# Editing a nanobody against a viral ACB domain

The surface that the nanobody covers is built from helices and the loops between them, and it mixes exposed hydrophobic side chains with charged ones. It belongs to an ACB domain-containing protein from a viral metagenome. All structures and binding outcomes described here are computed predictions, and none has been measured in an experiment.

Target sequence: MELNLEQQFQDYVALIKTKDPLPSDSDLLILYGLYKQSTQGDCNTPQPWSIQLAARARWDAWYKNYGMDRNVAMEKYIEKVNELMDEQNGGQ

Starting nanobody (VHH): EVKLVESGGGLVQPGGSLRLSCAASGSTYKLVEMGWYRQTPGKQRDLVADISYSRSKNYGDSVKGRFTISRDNTKNTVYLQMNSLKPEDTAVYYCYGLLIDSDEYWGQGTQVTVSS

Predicted structure:
């Protein structure tokens, strides 16, 4: 049974939520940016004020992928989750 | 599937203290971020404080030095200790929480009123 890209993406979204320990803060931002690009496309909200450091970091991570095709973002998200899960499991 | 339940709001005199709590229930997933925003009528919600799962903290400028955020990761609960309260701190305080994939959860809000 072959999975289409969107189904595979959703399976990996569910998979990363089980990761223990949590990914590093920088990896969380990478995942967030790719997730938002995959699900909502190009960043279309105002940049949060600098006082909102966490929200602004997430917005910046999303905006960083501006112009990336949705399917490319899904593929990169899946690759990133694989890297993180493989590092936890020793690389095989 | 996550529900946030706030408590600890109320009426207090200027210079007083309150402690807000917000417990997440309905999920065993770790919340990568929890925090508090506040809103007065006719204004946007303003960041009060946030705290990551690793306990990295951030505060709004108007509350820094007076408010302290903390969390208990075993209970998925965030706390806000509010000291030296001023009339300007009067607002509805909203708890929020975030899962890995930007699923934001918000509490229904708790009223804090600082008045003589």

Residues are numbered sequentially along each chain, without an antibody numbering scheme. In the starting model, CDR3 lies against the target's I16, K17, L22, L28, Y32, Y35, R58 and Y77. CDR1 meets K17, D20, L22, L28 and R58, while CDR2 reaches L22 and L53. Each candidate makes one edit to the binder and is compared with the best design so far.

## CDR2 and CDR1 at the rim

In silico, Y59->L in CDR2 should not alter affinity for the target. Neither the tyrosine nor the leucine makes a lasting target contact, which probably explains why the aromatic ring is dispensable. Y59 is retained.

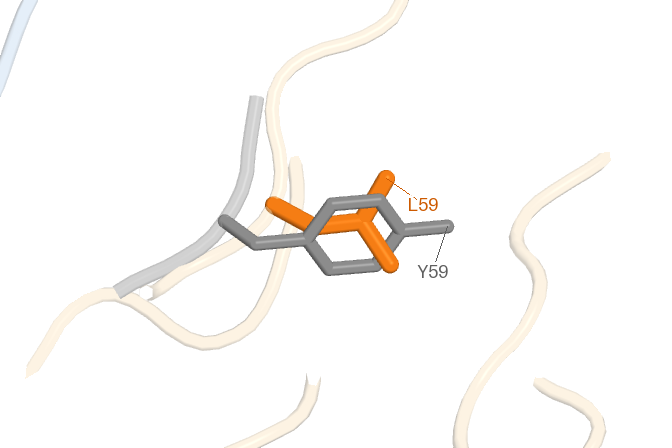
Y59->L, with no target residue near enough to draw; close-ups show the old side chain in gray, the new one in orange and target residues in blue. Throughout, dashed lines are the polar contacts of just the one model drawn; the text counts only contacts that most of the models share.

The binder with S54->Q, also in CDR2, should bind about as avidly as the starting design. Serine only grazes the target's D25, whereas the longer glutamine hydrogen-bonds to the backbone of P23. The binder's S52 also gains a hydrogen bond to D25, and its E104 a salt bridge with R58. These additions bring no clear predicted benefit, and the edit is set aside.

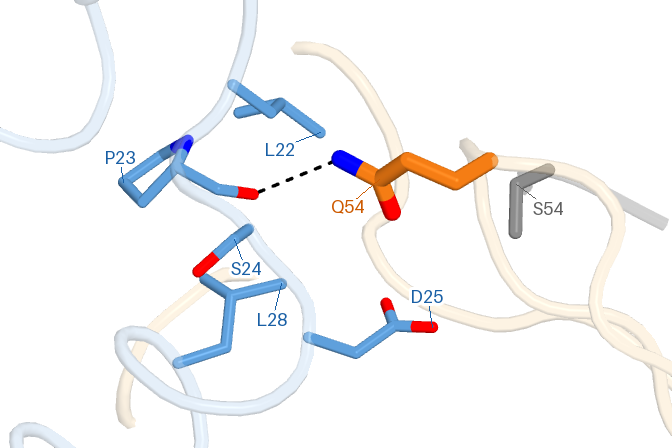
S54->Q beside target residues L22, P23, S24, D25 and L28.

Should Y29->W be adopted in CDR1, the target is predicted to be held about equally tightly. Either ring rests against the target's K17, so the larger indole seems to do the same job. CDR3 gains contacts with the target's K17, P23 and Y35 but loses a hydrogen bond to Y77. The starting design remains the best so far.

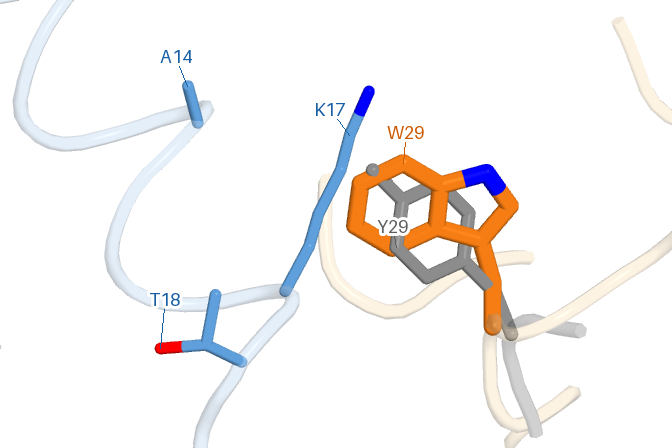
Y29->W near target residues A14, K17 and T18.

## CDR3 at the hydrophobic patch

In silico, I100->N should lower affinity for the target. Isoleucine sits against the target's I16, L22 and L28, and with asparagine the complex can no longer be modelled reliably. A polar amide is plausibly a poor match for these nonpolar neighbours, although there is no dependable structure to confirm it. The edit is dropped.

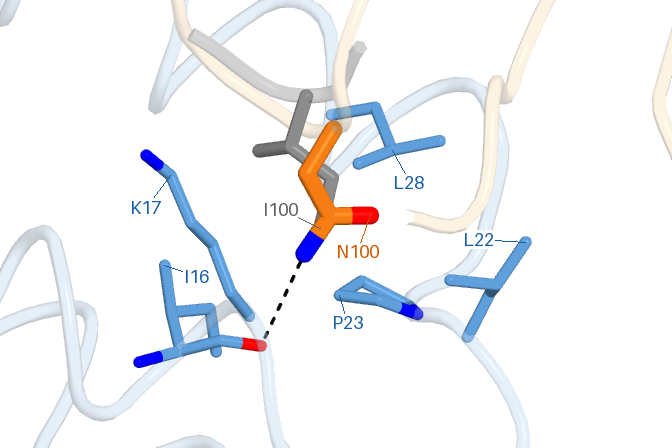
I100->N near target residues I16, K17, L22, P23 and L28.

The binder with I100->L should bind less avidly than the best design so far. Again the position of the binder becomes uncertain. Leucine matches isoleucine in size and hydrophobicity but branches one carbon farther from the backbone, which suggests that shape matters at this patch. I100 stays.

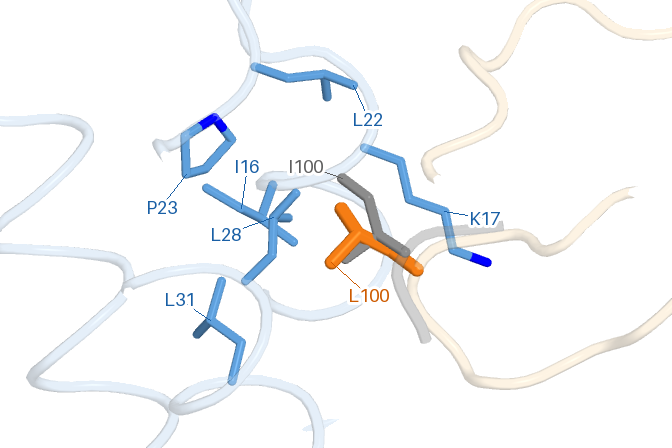
I100->L near target residues I16, L22, L28 and L31.

## CDR2 along the target's loops

Should D50->E be adopted, the target is expected to be held more tightly. Aspartate scarcely reaches the target's A54, while glutamate lies against it and hydrogen-bonds to its backbone. The binder's E104 also gains a salt bridge with R58. The extra methylene appears to supply the needed reach without changing the charge, and E50 is carried forward.

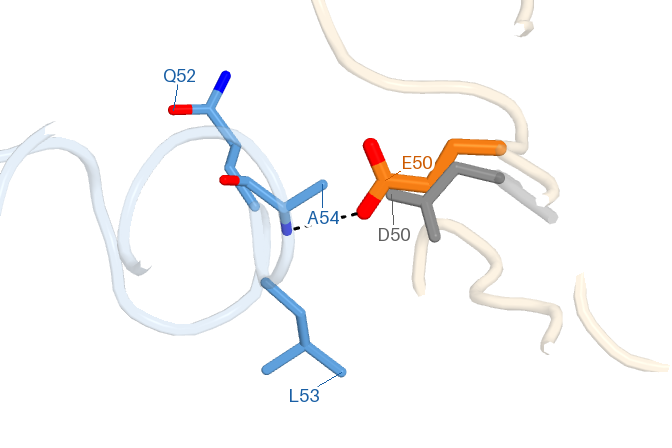
D50->E beside target residues Q52, L53 and A54.

In silico, S54->H should raise affinity for the target. Where serine only brushes D25, histidine lies along the target's P23, S24 and D25 and hydrogen-bonds to the backbone of L22 and P23. A polar ring may suit this loop because it offers both surface contact and partners for exposed backbone groups.

Elsewhere, the binder's S52 bonds to D25, its D101 trades contacts with Y77 for packing and a salt bridge with K17, and its I100 loses touch with L22. H54 joins E50 in the best design so far.

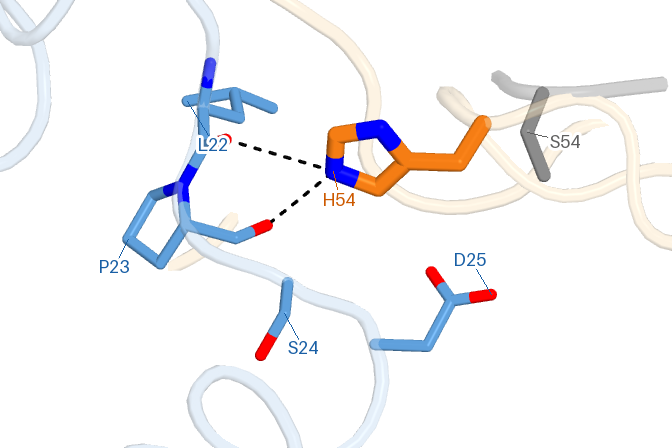
S54->H beside target residues L22, P23, S24 and D25.

## Charged and aliphatic contacts across the CDRs

The binder with D103->E in CDR3 should bind more avidly than the best design so far. By this stage D103 has lost its original salt bridge with the target's K17 and has no stable partner. Glutamate restores that bridge and leans on Y35, while the binder's I100 gains contact with P23. Greater reach is the likely explanation, and E103 is kept.

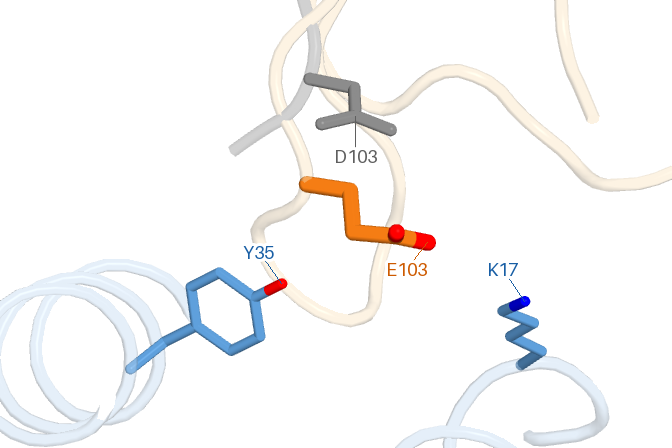
D103->E with target residues K17 and Y35.

Should E33->D be adopted in CDR1, the target is predicted to be held far more weakly. E33 now only skims the target's A54 and R58. Aspartate forms a salt bridge with R58, but the neighbouring binder residue V32 comes away from L22. The shorter acid may reach its partner at the expense of CDR1 packing, although this hardly accounts for so large an effect. E33 is retained.

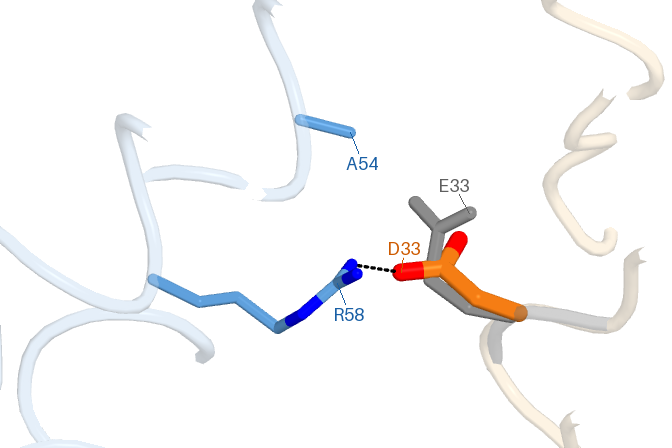
E33->D with target residues A54 and R58.

In silico, I100->F should lower affinity for the target. Isoleucine here touches the target's I16, K17, K19, L22 and P23. Phenylalanine gives up K19 and extends to L28 and L31, and the binder's V32 again separates from L22. Taken with the asparagine and leucine candidates, this suggests that the patch favors isoleucine's particular shape over bulk or hydrophobicity alone. The edit is discarded.

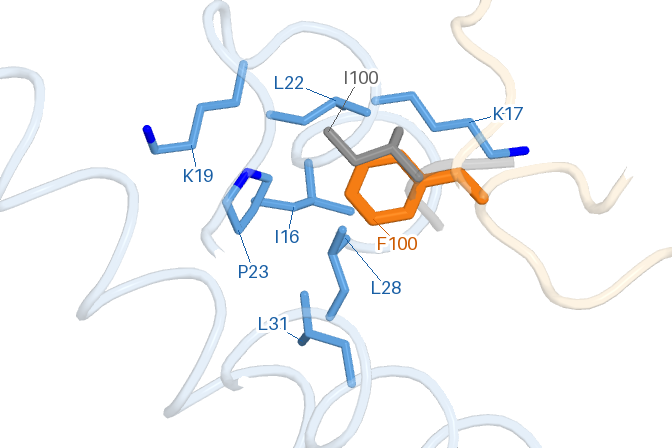
I100->F among target residues I16, K17, K19, L22, P23, L28 and L31.

The binder with N58->V in CDR2 should bind far less avidly than the best design so far. Asparagine rests on the target's L53, whereas valine makes only glancing contact with L53 and A54. Although more hydrophobic, the short, branched valine seems unable to reproduce that fit. N58 stays.

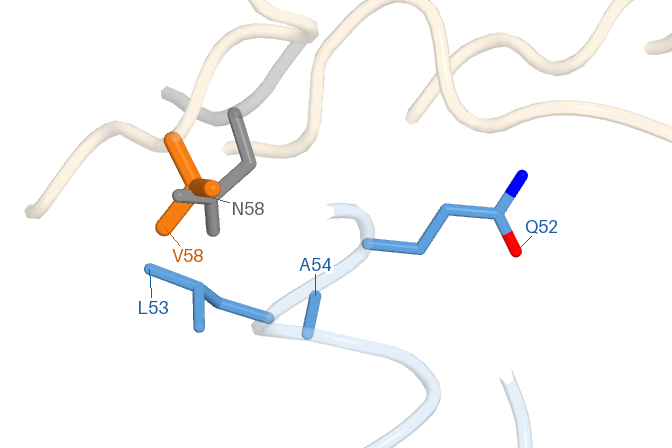
N58->V near target residues Q52, L53 and A54.

## CDR3 against the helices, CDR2 beside D25

Should D101->N be adopted, the target is expected to be held more tightly. Aspartate contacts the target's V13 and forms a salt bridge with K17. Asparagine gives up K17 but hydrogen-bonds to the backbone of V13, and the hydrogen bond from its own backbone to Y77 persists. The binder's S102 gains a bond to the backbone of L31 and its E103 touches V13, while its I100 releases I16 and K17.

An amide can donate a hydrogen bond to a backbone carbonyl, which a carboxylate cannot, and this may outweigh the lost charge pair. N101 is carried forward.

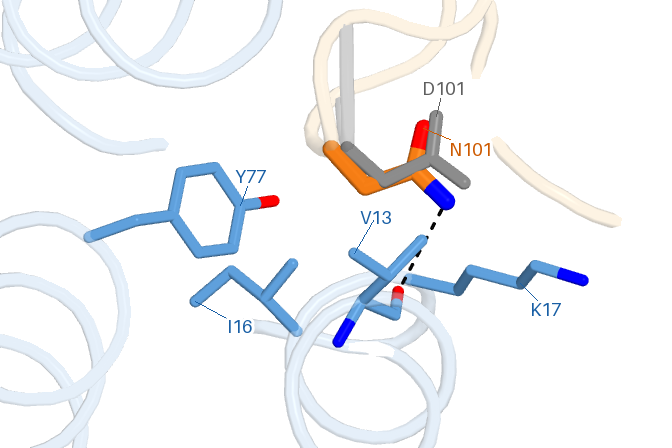
D101->N with target residues V13, I16, K17 and Y77.

In silico, S52->R in CDR2 should leave affinity for the target about the same. Serine has no persistent contact in this background, and arginine forms a salt bridge with the target's D25. Meanwhile R58 switches partner from the binder's E50 to its E33, and E50 settles against L53 and the backbone of A54. The gains and the loss may roughly cancel, and the edit is not kept.

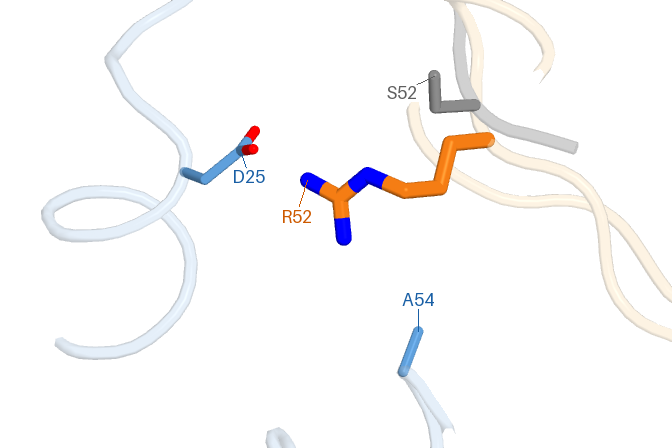
S52->R with target residues D25 and A54.

## CDR3 around Y32, Y35 and R58

The binder with L98->W should bind far less avidly than the best design so far. Leucine lies against the target's Y32, and tryptophan touches both Y32 and R58. However, R58 loses its hydrogen bond to the binder's framework residue Y37 and its salt bridge with E50, and the binder's V32 leaves L22. The indole probably crowds R58, a cost that new CDR2 contacts with the target's P23, S24 and A54 do not appear to repay. L98 is retained.

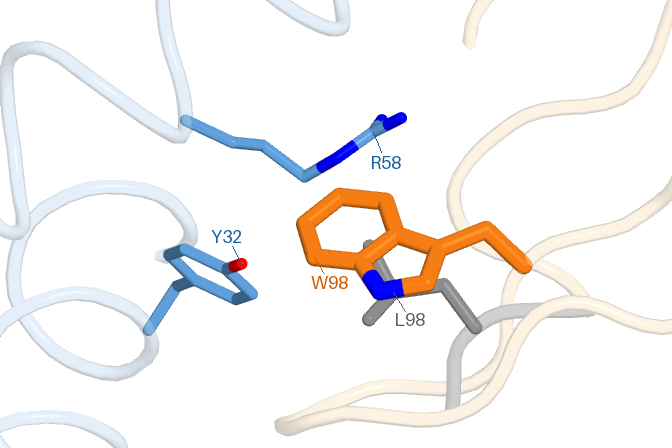
L98->W with target residues Y32 and R58.

Should N101->F be adopted, the target is predicted to be held far more weakly. Asparagine's hydrogen bonds to the target's V13 and Y77 give way to broad packing against V13, I16, K17, L31, Y32, Y35 and Y77, and the binder shifts position. CDR2 gains hydrogen bonds, but the binder's V32 loses L22, and its Y37 and E50 both lose R58. The ring seems to fit only by displacing the rest of the interface, and N101 stays.

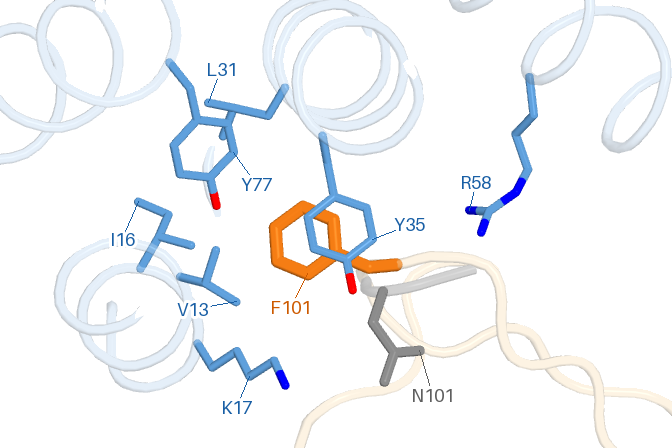
N101->F, with the old binder laid onto the new pose, among target residues including V13, K17, L31, Y35, R58 and Y77.

In silico, E104->W should sharply lower affinity for the target. Glutamate packs and hydrogen-bonds with the target's Y32 and forms a salt bridge with K36. Tryptophan abandons both and lies against R58, which loses its hydrogen bonds to the binder's Y37 and Y96. The binder's H54 and I100 gain contacts, but the loss of polar anchors probably dominates. The edit is dropped.

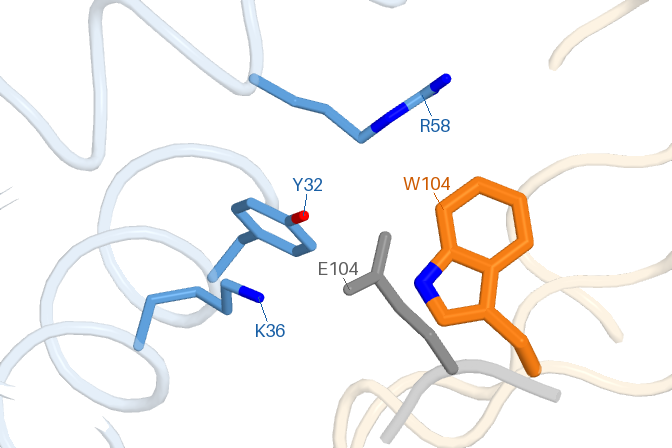
E104->W with target residues Y32, K36 and R58.

The binder with S102->R should bind far less avidly than the best design so far. Serine nestles against the target's Y32 and Y35 and hydrogen-bonds to the backbone of L31 and Y32. Arginine keeps the packing but neither bond. Although the binder's H54 and I100 gain contacts, its L98 loses Y32, its N101 loses Y77 and its Y37 loses R58. The site appears too confined for a long, charged side chain, so S102 remains.

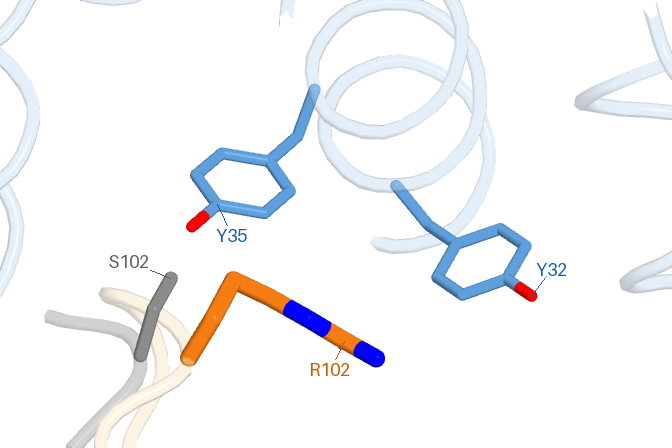
S102->R, with the old binder laid onto the new pose, beside target residues Y32 and Y35.

## CDR2 beside L22

Should H54->Q be adopted, the target is expected to be held more tightly. In this background, histidine and glutamine alike only brush the target's L22. The gains lie elsewhere: the binder's N58 hydrogen-bonds to the backbone of A54, and its I100 meets K19. The local contacts do not explain the result. Q54 is kept, and because glutamine made no clear difference in the starting design, its value seems to depend on the other edits.

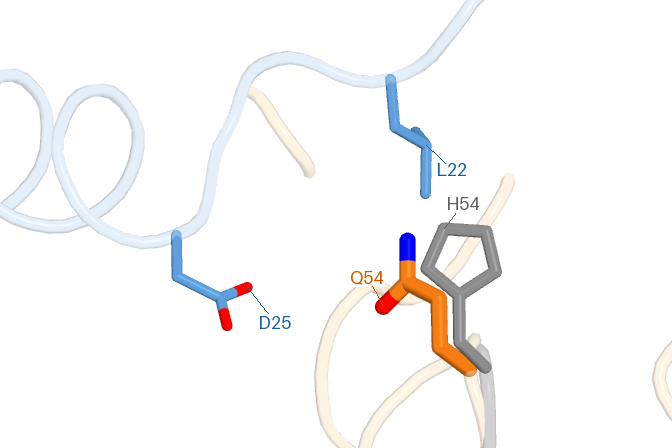
H54->Q near target residues L22 and D25.

## The assembled interface

The best design overall carries D50->E, S54->Q, D101->N and D103->E. It is predicted to bind far better than the starting design, and its interface is modelled with confidence.

Final nanobody: EVKLVESGGGLVQPGGSLRLSCAASGSTYKLVEMGWYRQTPGKQRDLVAEISYQRSKNYGDSVKGRFTISRDNTKNTVYLQMNSLKPEDTAVYYCYGLLINSEEYWGQGTQVTVSS

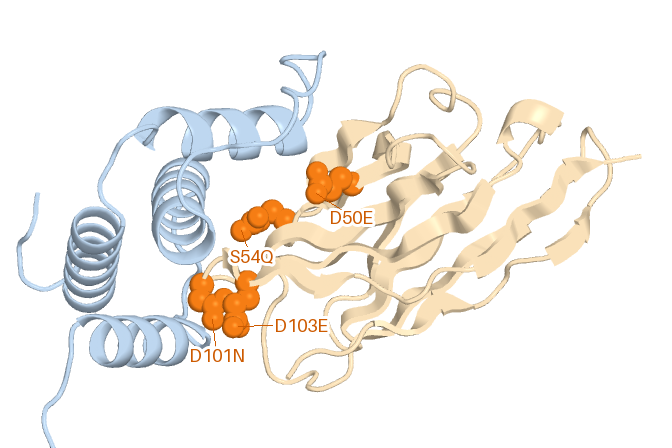
The final complex, with the target in pale blue, the binder in pale orange and side chains that differ from the start as orange spheres.

The predictions favor a closely fitted CDR3. The binder needs isoleucine at 100 for the target's K19, L22 and P23, and a small amide at 101 for V13 and Y77. Serine at 102 and leucine at 98 fit against Y32. Glutamate suits both 103, where it finally packs against V13 and Y35, and 104, where it engages Y32 and K36.

Around this core, the models favor glutamate at binder position 50, which joins Y96 in holding the target's R58, and asparagine at 58 against L53 and A54. They prefer glutamate to aspartate at 33 and, in the final background, glutamine at 54. The binder's K30, V32 and Y53 cover L22, with K30 also pairing with D20. Positions 29, 52 and 59 tolerate the substitutions tried.

The predictions disfavor replacing I100, shortening E33, placing valine at 58, or putting bulky side chains at 98, 101, 102 or 104. A new contact at the edited residue is a poor guide on this target, especially when it comes at the expense of the packing on L22 or the polar bonds to R58.